# Reading the interface of a minibinder against a DNA repair methyltransferase

A phenylalanine projects from a helix near the start of the target chain, with leucines and alanines around it and charged side chains to either side. The target was methylated-DNA--protein-cysteine methyltransferase from the Terrabacteria group, possibly a single domain of it, and the binder was a 64-residue helical minibinder. None of these binders was made or tested, so every structure and outcome is computed rather than measured.

Target sequence: MNVTTELDRRFRDAAAAENLLDVGFDVVDSPIGPLLVAATSRGLCRVWFKPDPEQQLDSLARTFGPRVLRSHASVEGAHRQLDEYFGGRRESFELDVDLRVAAPFARHVLEELSRVPYGQTTTYGALAARVGAPSAARAVGTVMNRNPIPIVLPCHRVVGANGSLTGYAGGLDVKERLLRLEGAML

Starting binder: MTEAERDAAIFKFLYDQIAEKTGGAGSPAEVQEVAESFLSIIKEGILPFDKEKLDELLDRLFLR

Modelled complex:
């Protein structure tokens, strides 16, 4: 018996299965670059473009608890579905998400955001109206910029009233690529 | 309990349990390497030293 990459991985994943973690995370490859993906026992809690583990793991620890460990099994379902999405084989995600730390308004906006269909767009104002706050388009924009789980919660599908892309946490290049992938932009 | 005393207690627990659960299949040096690796992971994740949970975890790895 010897220590291998496989045994290291299995120990980490078993720790997750025994509820020893507050957060499990991994860095996964994608066509838009590597992503840091994190989950709690309630579900997916973060997706970050441009992994920066020192800052991002500290953020996870402050938000969800100090027991943060790399564990692929913790995010395997999300990784598989992201691969399917980027491969054009998946149009909607079937993943539990953990939004317990989101303020009530932000949570409602993100829940309505999740209903914007693949390949379609909406506007900040239309989304504000859908959540019952038709004058709150700027506040909706702030929620979009601070979306903890982009791609899975499809903030890239929210555009300006004139179709302008206006902003995106992963950069406008990424937003454009996601919209083109979905056929919502030429 | 000092950090070194805690580390030593965790290591001893891991070593004894790995040796037992593998039925002596690995050499002492191999068991030590695995126990050291697992101790390192426990420290990385700030995992609690919960003997019952660690025993169940090691069962998953070595008994099936």
């Amino acid at each position: 018996m010897n220590v291998t990459t496989e045994l290291d991985r299995r120990f980490r994943d078993a720790a997750a299965a025994e509820n020893l973690l507050d957060v499990g995370f991994d860095v996964v490859d994608s066509p838009i670059g590597p992503l840091l993906v994190a989950a709690t026992s309630r579900g997916l809690c973060r997706v970050w473009f441009k992994p920066d583990p020192e800052q991002q793991l500290d953020s996870l620890a402050r938000t969800f608890g100090p027991r943060v460990l790399r564990s692929h099994a913790s995010v395997e379902g999300a990784h598989r579905q992201l691969d399917e999405y980027f491969g054009g084989r998946r149009e909607s995600f079937e993943l539990d998400v953990d939004l317990r730390v989101a303020a009530p308004f932000a949570r409602h906006v993100l829940e309505e955001l999740s209903r914007v269909p693949y390949g379609q767009t909406t506007t900040y104002g239309a989304l504000a109206a859908r959540v019952g706050a038709p004058s709150a388009a700027r506040a909706v924009g702030t929620v979009m910029n601070r979306n903890p789980i982009p791609i899975v919660l499809p903030c890239h599908r929210v555009v300006g009233a004139n179709g302008s892309l206006t902003g995106y946490a992963g950069g406008l290049d990424v937003k454009e690529r996601l919209l083109r992938l979905e056929g919502a932009m030429l | 309990m000092t950090e070194a005393e805690r580390d030593a207690a965790i290591f001893k627990f891991l070593y004894d349990q790995i040796a037992e659960k593998t039925g002596g299949a690995g050499s002492p040096a191999e068991v030590q390497e695995v126990a050291e690796s697992f101790l390192s992971i426990i420290k990385e994740g700030i995992l609690p030293f919960d003997k019952e949970k660690l025993d169940e975890l090691l069962d998953r790895l070595f008994l099936r």

That phenylalanine, the target's Phe11, faced the binder's second and third helices, while the loop between them lay against the target's Leu20, Pro66 and Arg67. Each trial made an edit to the best design so far, called the incumbent, and was compared with it.

## Trial 1: L57A

With L57A in the binder's third helix, the prediction left the incumbent as by far the better binder. Leu57 had rested against the target's Phe11, Ala14 and Ala15, and the alanine variant could not be placed reliably on the target. In this sequence, the interface apparently could not spare the leucine's nonpolar surface. The starting design remained the incumbent.

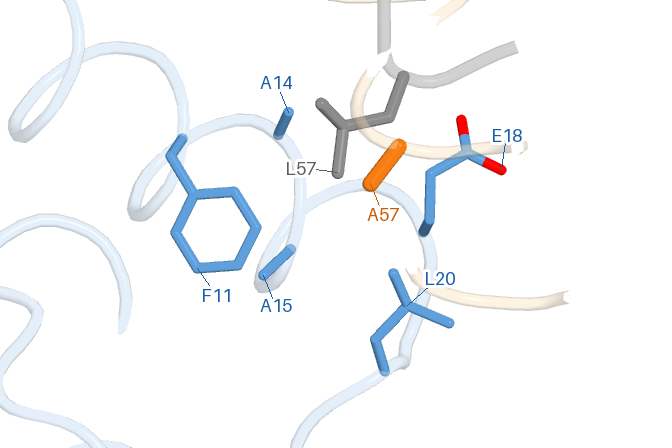
L57A, with the old side chain in gray, the new one in orange, and the target's Phe11, Ala14, Ala15, Glu18 and Leu20 in blue. Here and below, any dashes link polar atoms that lie close in one sampled model; the text goes by what most predictions agree on, which may be fewer bonds.

## Trial 2: V31A

V31A, placed in the incumbent's second helix, shifted predicted binding sharply for the worse. Val31 had only grazed the target's Met1, yet the variant had no dependable binding position. So slight a contact does not explain the loss, though valine may have supported the binder's own fold. Val31 stayed.

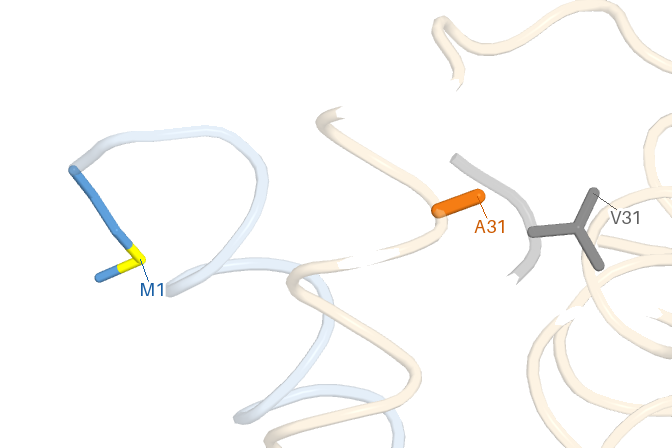
V31A beside the target's Met1.

## Trial 3: E56R

When E56R was assessed, the binder was predicted to outperform the incumbent. Glu56, on the third helix, had held a negative charge close to the target's Glu18, whereas arginine formed a salt bridge with it. Replacing repulsion with a complementary charge probably accounted for the gain. E56R was carried forward.

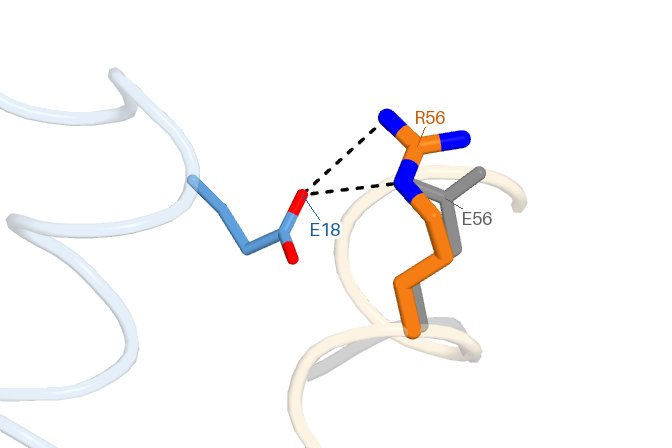
E56R with the target's Glu18.

## Trial 4: L58V

The L58V variant was one to drop, with far worse computed binding. Leu58, on the third helix, had only brushed the target's Phe11, and with valine no convincing complex emerged. Valine is shorter and branches next to the backbone, which suits helices less well, so the damage may have been to the binder's own structure.

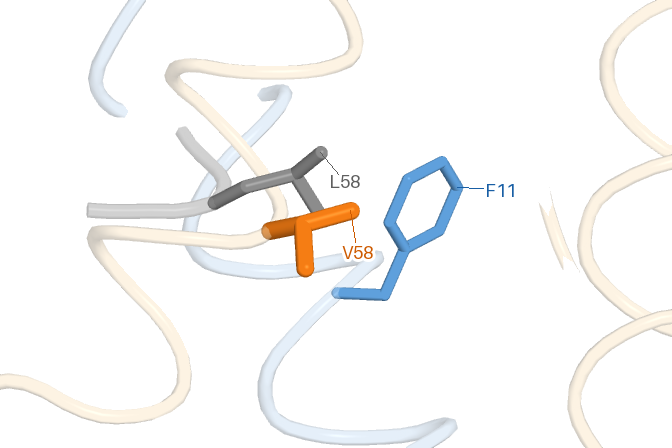
L58V near the target's Phe11.

## Trial 5: F38E

Following F38E, the binder was expected to bind much less tightly. Phe38, on the second helix, had nestled against the target's Leu7 and Phe11, and the variant's placement was uncertain. Glutamate likely both removed aromatic packing and brought a charge to a greasy patch, where shedding water is costly. Phe38 was retained.

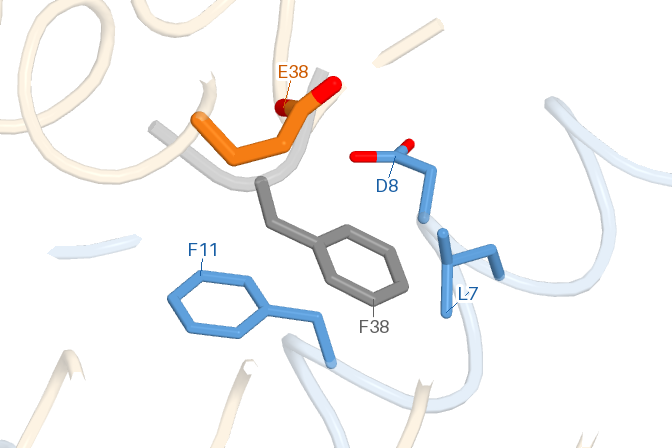
F38E with the target's Leu7, Asp8 and Phe11.

## Trial 6: R60K

After R60K, the modelled interface was plausibly about as stable as before. Arg60, on the third helix, had formed a salt bridge with the target's Glu18. Lysine preserved it and added a backbone hydrogen bond to the target's Arg10, without evident benefit. Either positive side chain seemed to serve, and the incumbent kept Arg60.

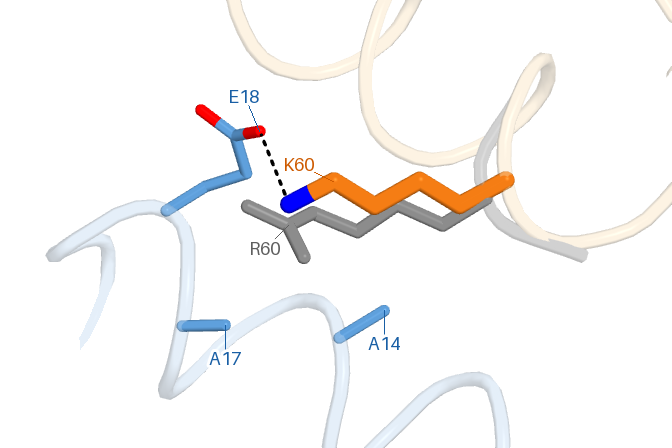
R60K alongside the target's Ala14, Ala17 and Glu18.

## Trial 7: G45I

Had G45I gone ahead, it would have displaced a far better predicted binder. Gly45, at the end of the second helix, lay in glancing contact with the target's Pro66, Arg67, Val68 and Leu69. The isoleucine variant found no clear placement. A side chain may not fit so close to the target, or the turn into the binder's loop may need glycine's backbone freedom.

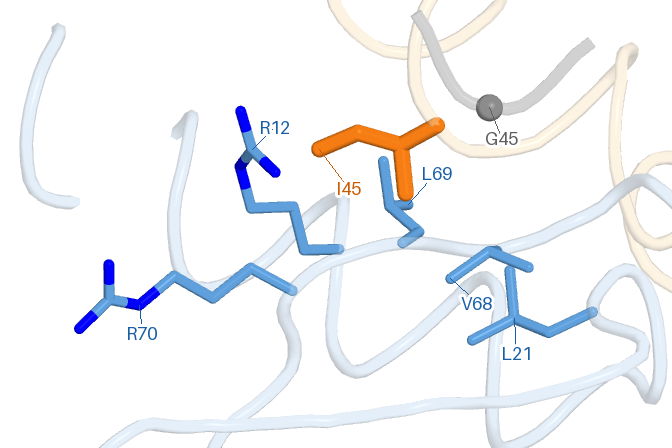
G45I, laid onto the earlier design's pose, with the target's Arg12, Leu21, Val68, Leu69 and Arg70.

## Trial 8: L47M

Introducing L47M into the incumbent's loop moved computed binding in a strongly unfavorable direction. Leu47 had leaned on the target's Leu20, while methionine also reached its Phe11, Ala15 and Leu21. Those wider contacts do not explain the result, although ordering a flexible methionine may carry a cost. Leu47 stayed.

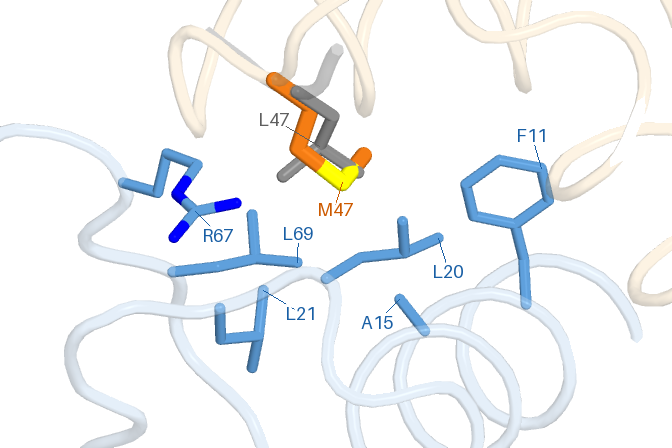
L47M among the target's Phe11, Ala15, Leu20, Leu21, Arg67 and Leu69.

## Trial 9: R56K

On assessment, the R56K binder was predicted to perform much like the incumbent. Lysine lay against the target's Glu18 without the salt bridge that arginine had made. This suggested that the gain in trial 3 owed more to replacing the negative charge than to one particular bridge. Arg56 was retained.

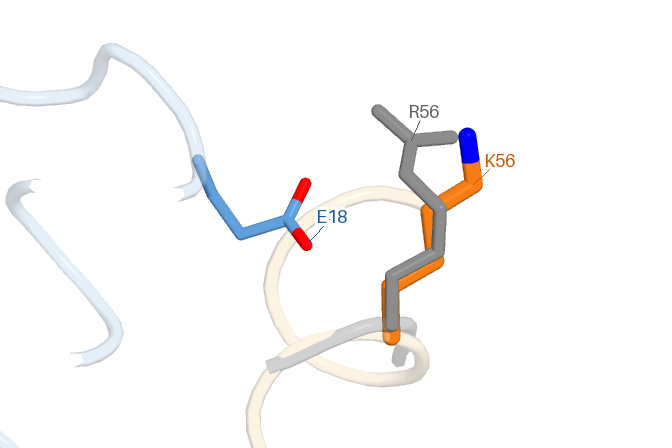
R56K next to the target's Glu18.

## Trial 10: E44Q

The E44Q variant was discarded, its predicted binding far weaker. Glu44, on the second helix, had paired with the target's Arg12 in a salt bridge and rested on its Leu69. With glutamine, no reliable complex was obtained. Because glutamine keeps nearly the same shape, the lost charge was the likeliest cause.

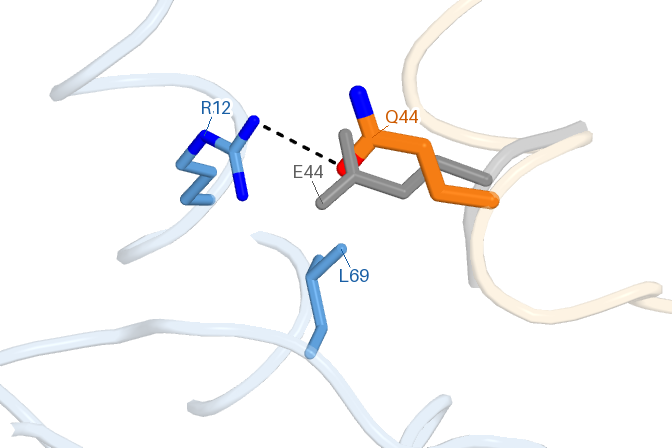
E44Q with the target's Arg12 and Leu69.

## Trial 11: G45Q

Following G45Q, the binder was modelled as holding the target far less tightly. Glycine's light contact with the target's Pro66 to Leu69 gave way to an unresolved arrangement. Polar, flexible glutamine fared like nonpolar, branched isoleucine, pointing to space or backbone geometry more than polarity. Gly45 stayed.

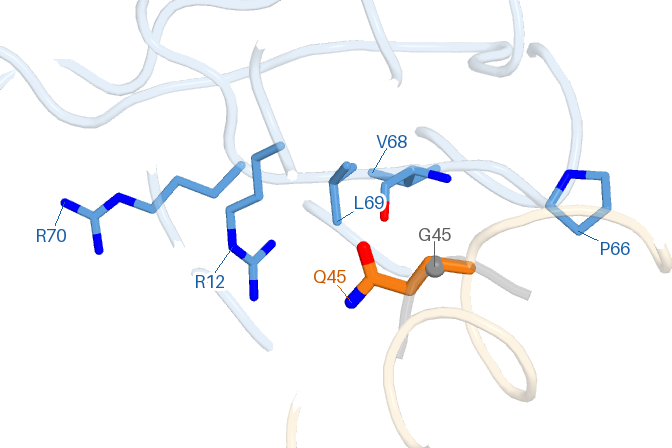
G45Q near the target's Arg12, Pro66, Val68, Leu69 and Arg70.

## Trial 12: E44W

The predicted interface after E44W was plausibly much less stable. The variant lacked a trustworthy position on the target. Tryptophan offers ample surface for the target's Leu69 but cannot form a salt bridge with its Arg12, so bulk appeared to be no substitute for charge. The incumbent stood.

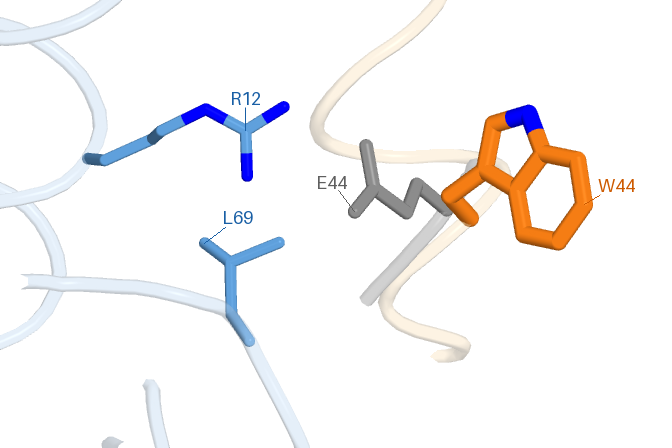
E44W, superposed on the earlier design's pose, with the target's Arg12 and Leu69.

## Trial 13: L47V

Set against L47V, the incumbent remained the better predicted binder by a wide margin. Leucine had reached the target's Leu20, whereas the valine variant could not be positioned with confidence. Together with the methionine result, this suggested that the loop needed leucine's particular shape, beyond its nonpolar character.

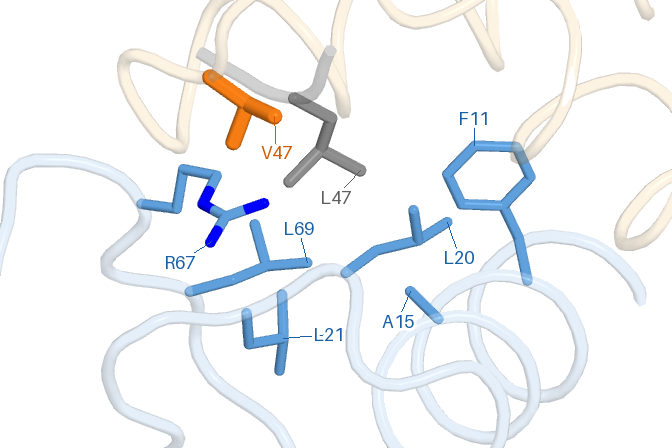
L47V with the target's Phe11, Ala15, Leu20, Leu21, Arg67 and Leu69.

## Trial 14: E44S

E44S, when placed in the incumbent, greatly weakened computed binding. Serine has neither glutamate's charge for the target's Arg12 nor its reach toward Leu69, and no settled complex resulted. Similar-sized, large and small neutral replacements had all lost, which implicated the negative charge. Glu44 was kept.

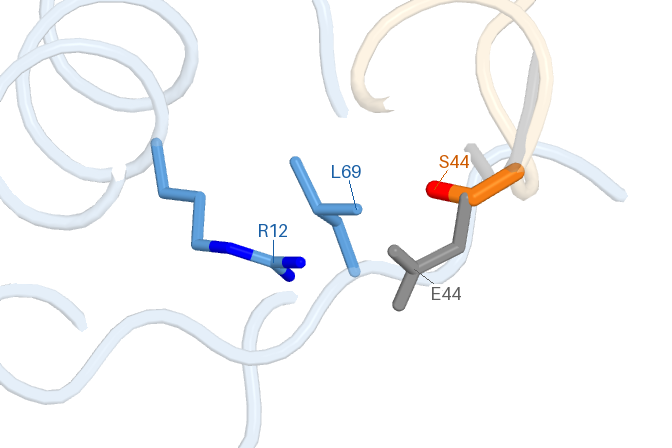
E44S, overlaid on the earlier design's pose, beside the target's Arg12 and Leu69.

## Trial 15: L57A

L57A was assessed again, now alongside Arg56, and the binder was predicted to outperform the incumbent. Where leucine had contacted the target's Phe11, Ala14 and Ala15, alanine touched only Ala14. Elsewhere, the binder's Leu47 gained contact with the target's Leu21, its Leu54 with the target's Leu20, and its Leu58 with the target's Phe11. The binder's Lys53 lost its hydrogen bond to the backbone of the target's Glu18.

The smaller side chain seemingly let neighboring leucines settle against the target. Only E56R separated this variant from that of trial 1, so closer seating may have paid off only once the repulsion from the target's Glu18 was gone. L57A was carried forward.

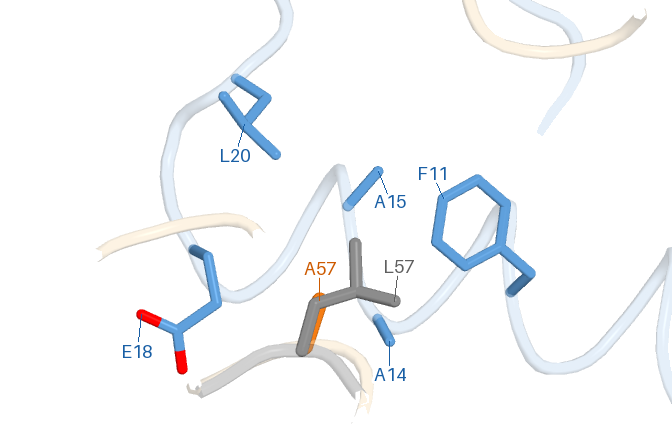
L57A with the target's Phe11, Ala14, Ala15, Glu18 and Leu20.

## What this target wants from a binder

The best design in the series combined E56R and L57A. Its interface was confidently modelled, and its predicted binding was far better than that of the start.

Final binder: MTEAERDAAIFKFLYDQIAEKTGGAGSPAEVQEVAESFLSIIKEGILPFDKEKLDRALDRLFLR

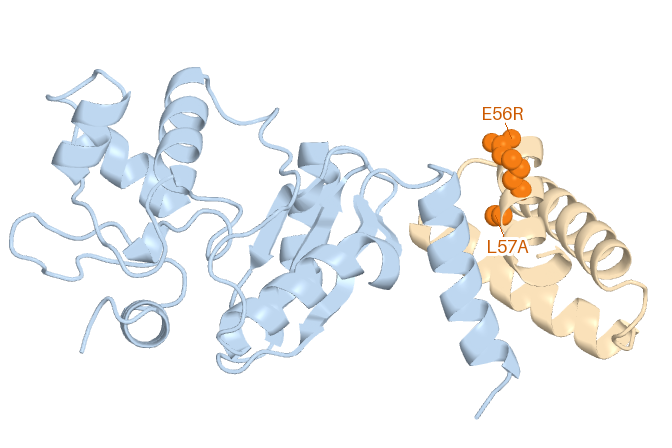
The whole final complex, with the target in pale blue, the binder in pale orange, and the side chains changed by E56R and L57A as orange spheres.

The predictions favored a nonpolar center, with the binder's Phe38, Ile41, Ile42, Leu58 and Leu61 gathered around the target's Phe11. Of these, only Phe38 and Leu58 were varied, and a charge at the former or valine at the latter was strongly disfavored. By the target's Leu20 and Leu21, binder position 47 did best as leucine.

At the edges, the predictions favored complementary charges: glutamate at binder position 44 for the target's Arg12, and arginine or lysine at positions 56 and 60 for its Glu18. They favored glycine at binder position 45 and valine over alanine at 31, while alanine at 57 helped only with Arg56 in place. The changes to avoid were a negative charge facing the target's Glu18, a neutral replacement for the binder's Glu44, and added bulk at its Gly45.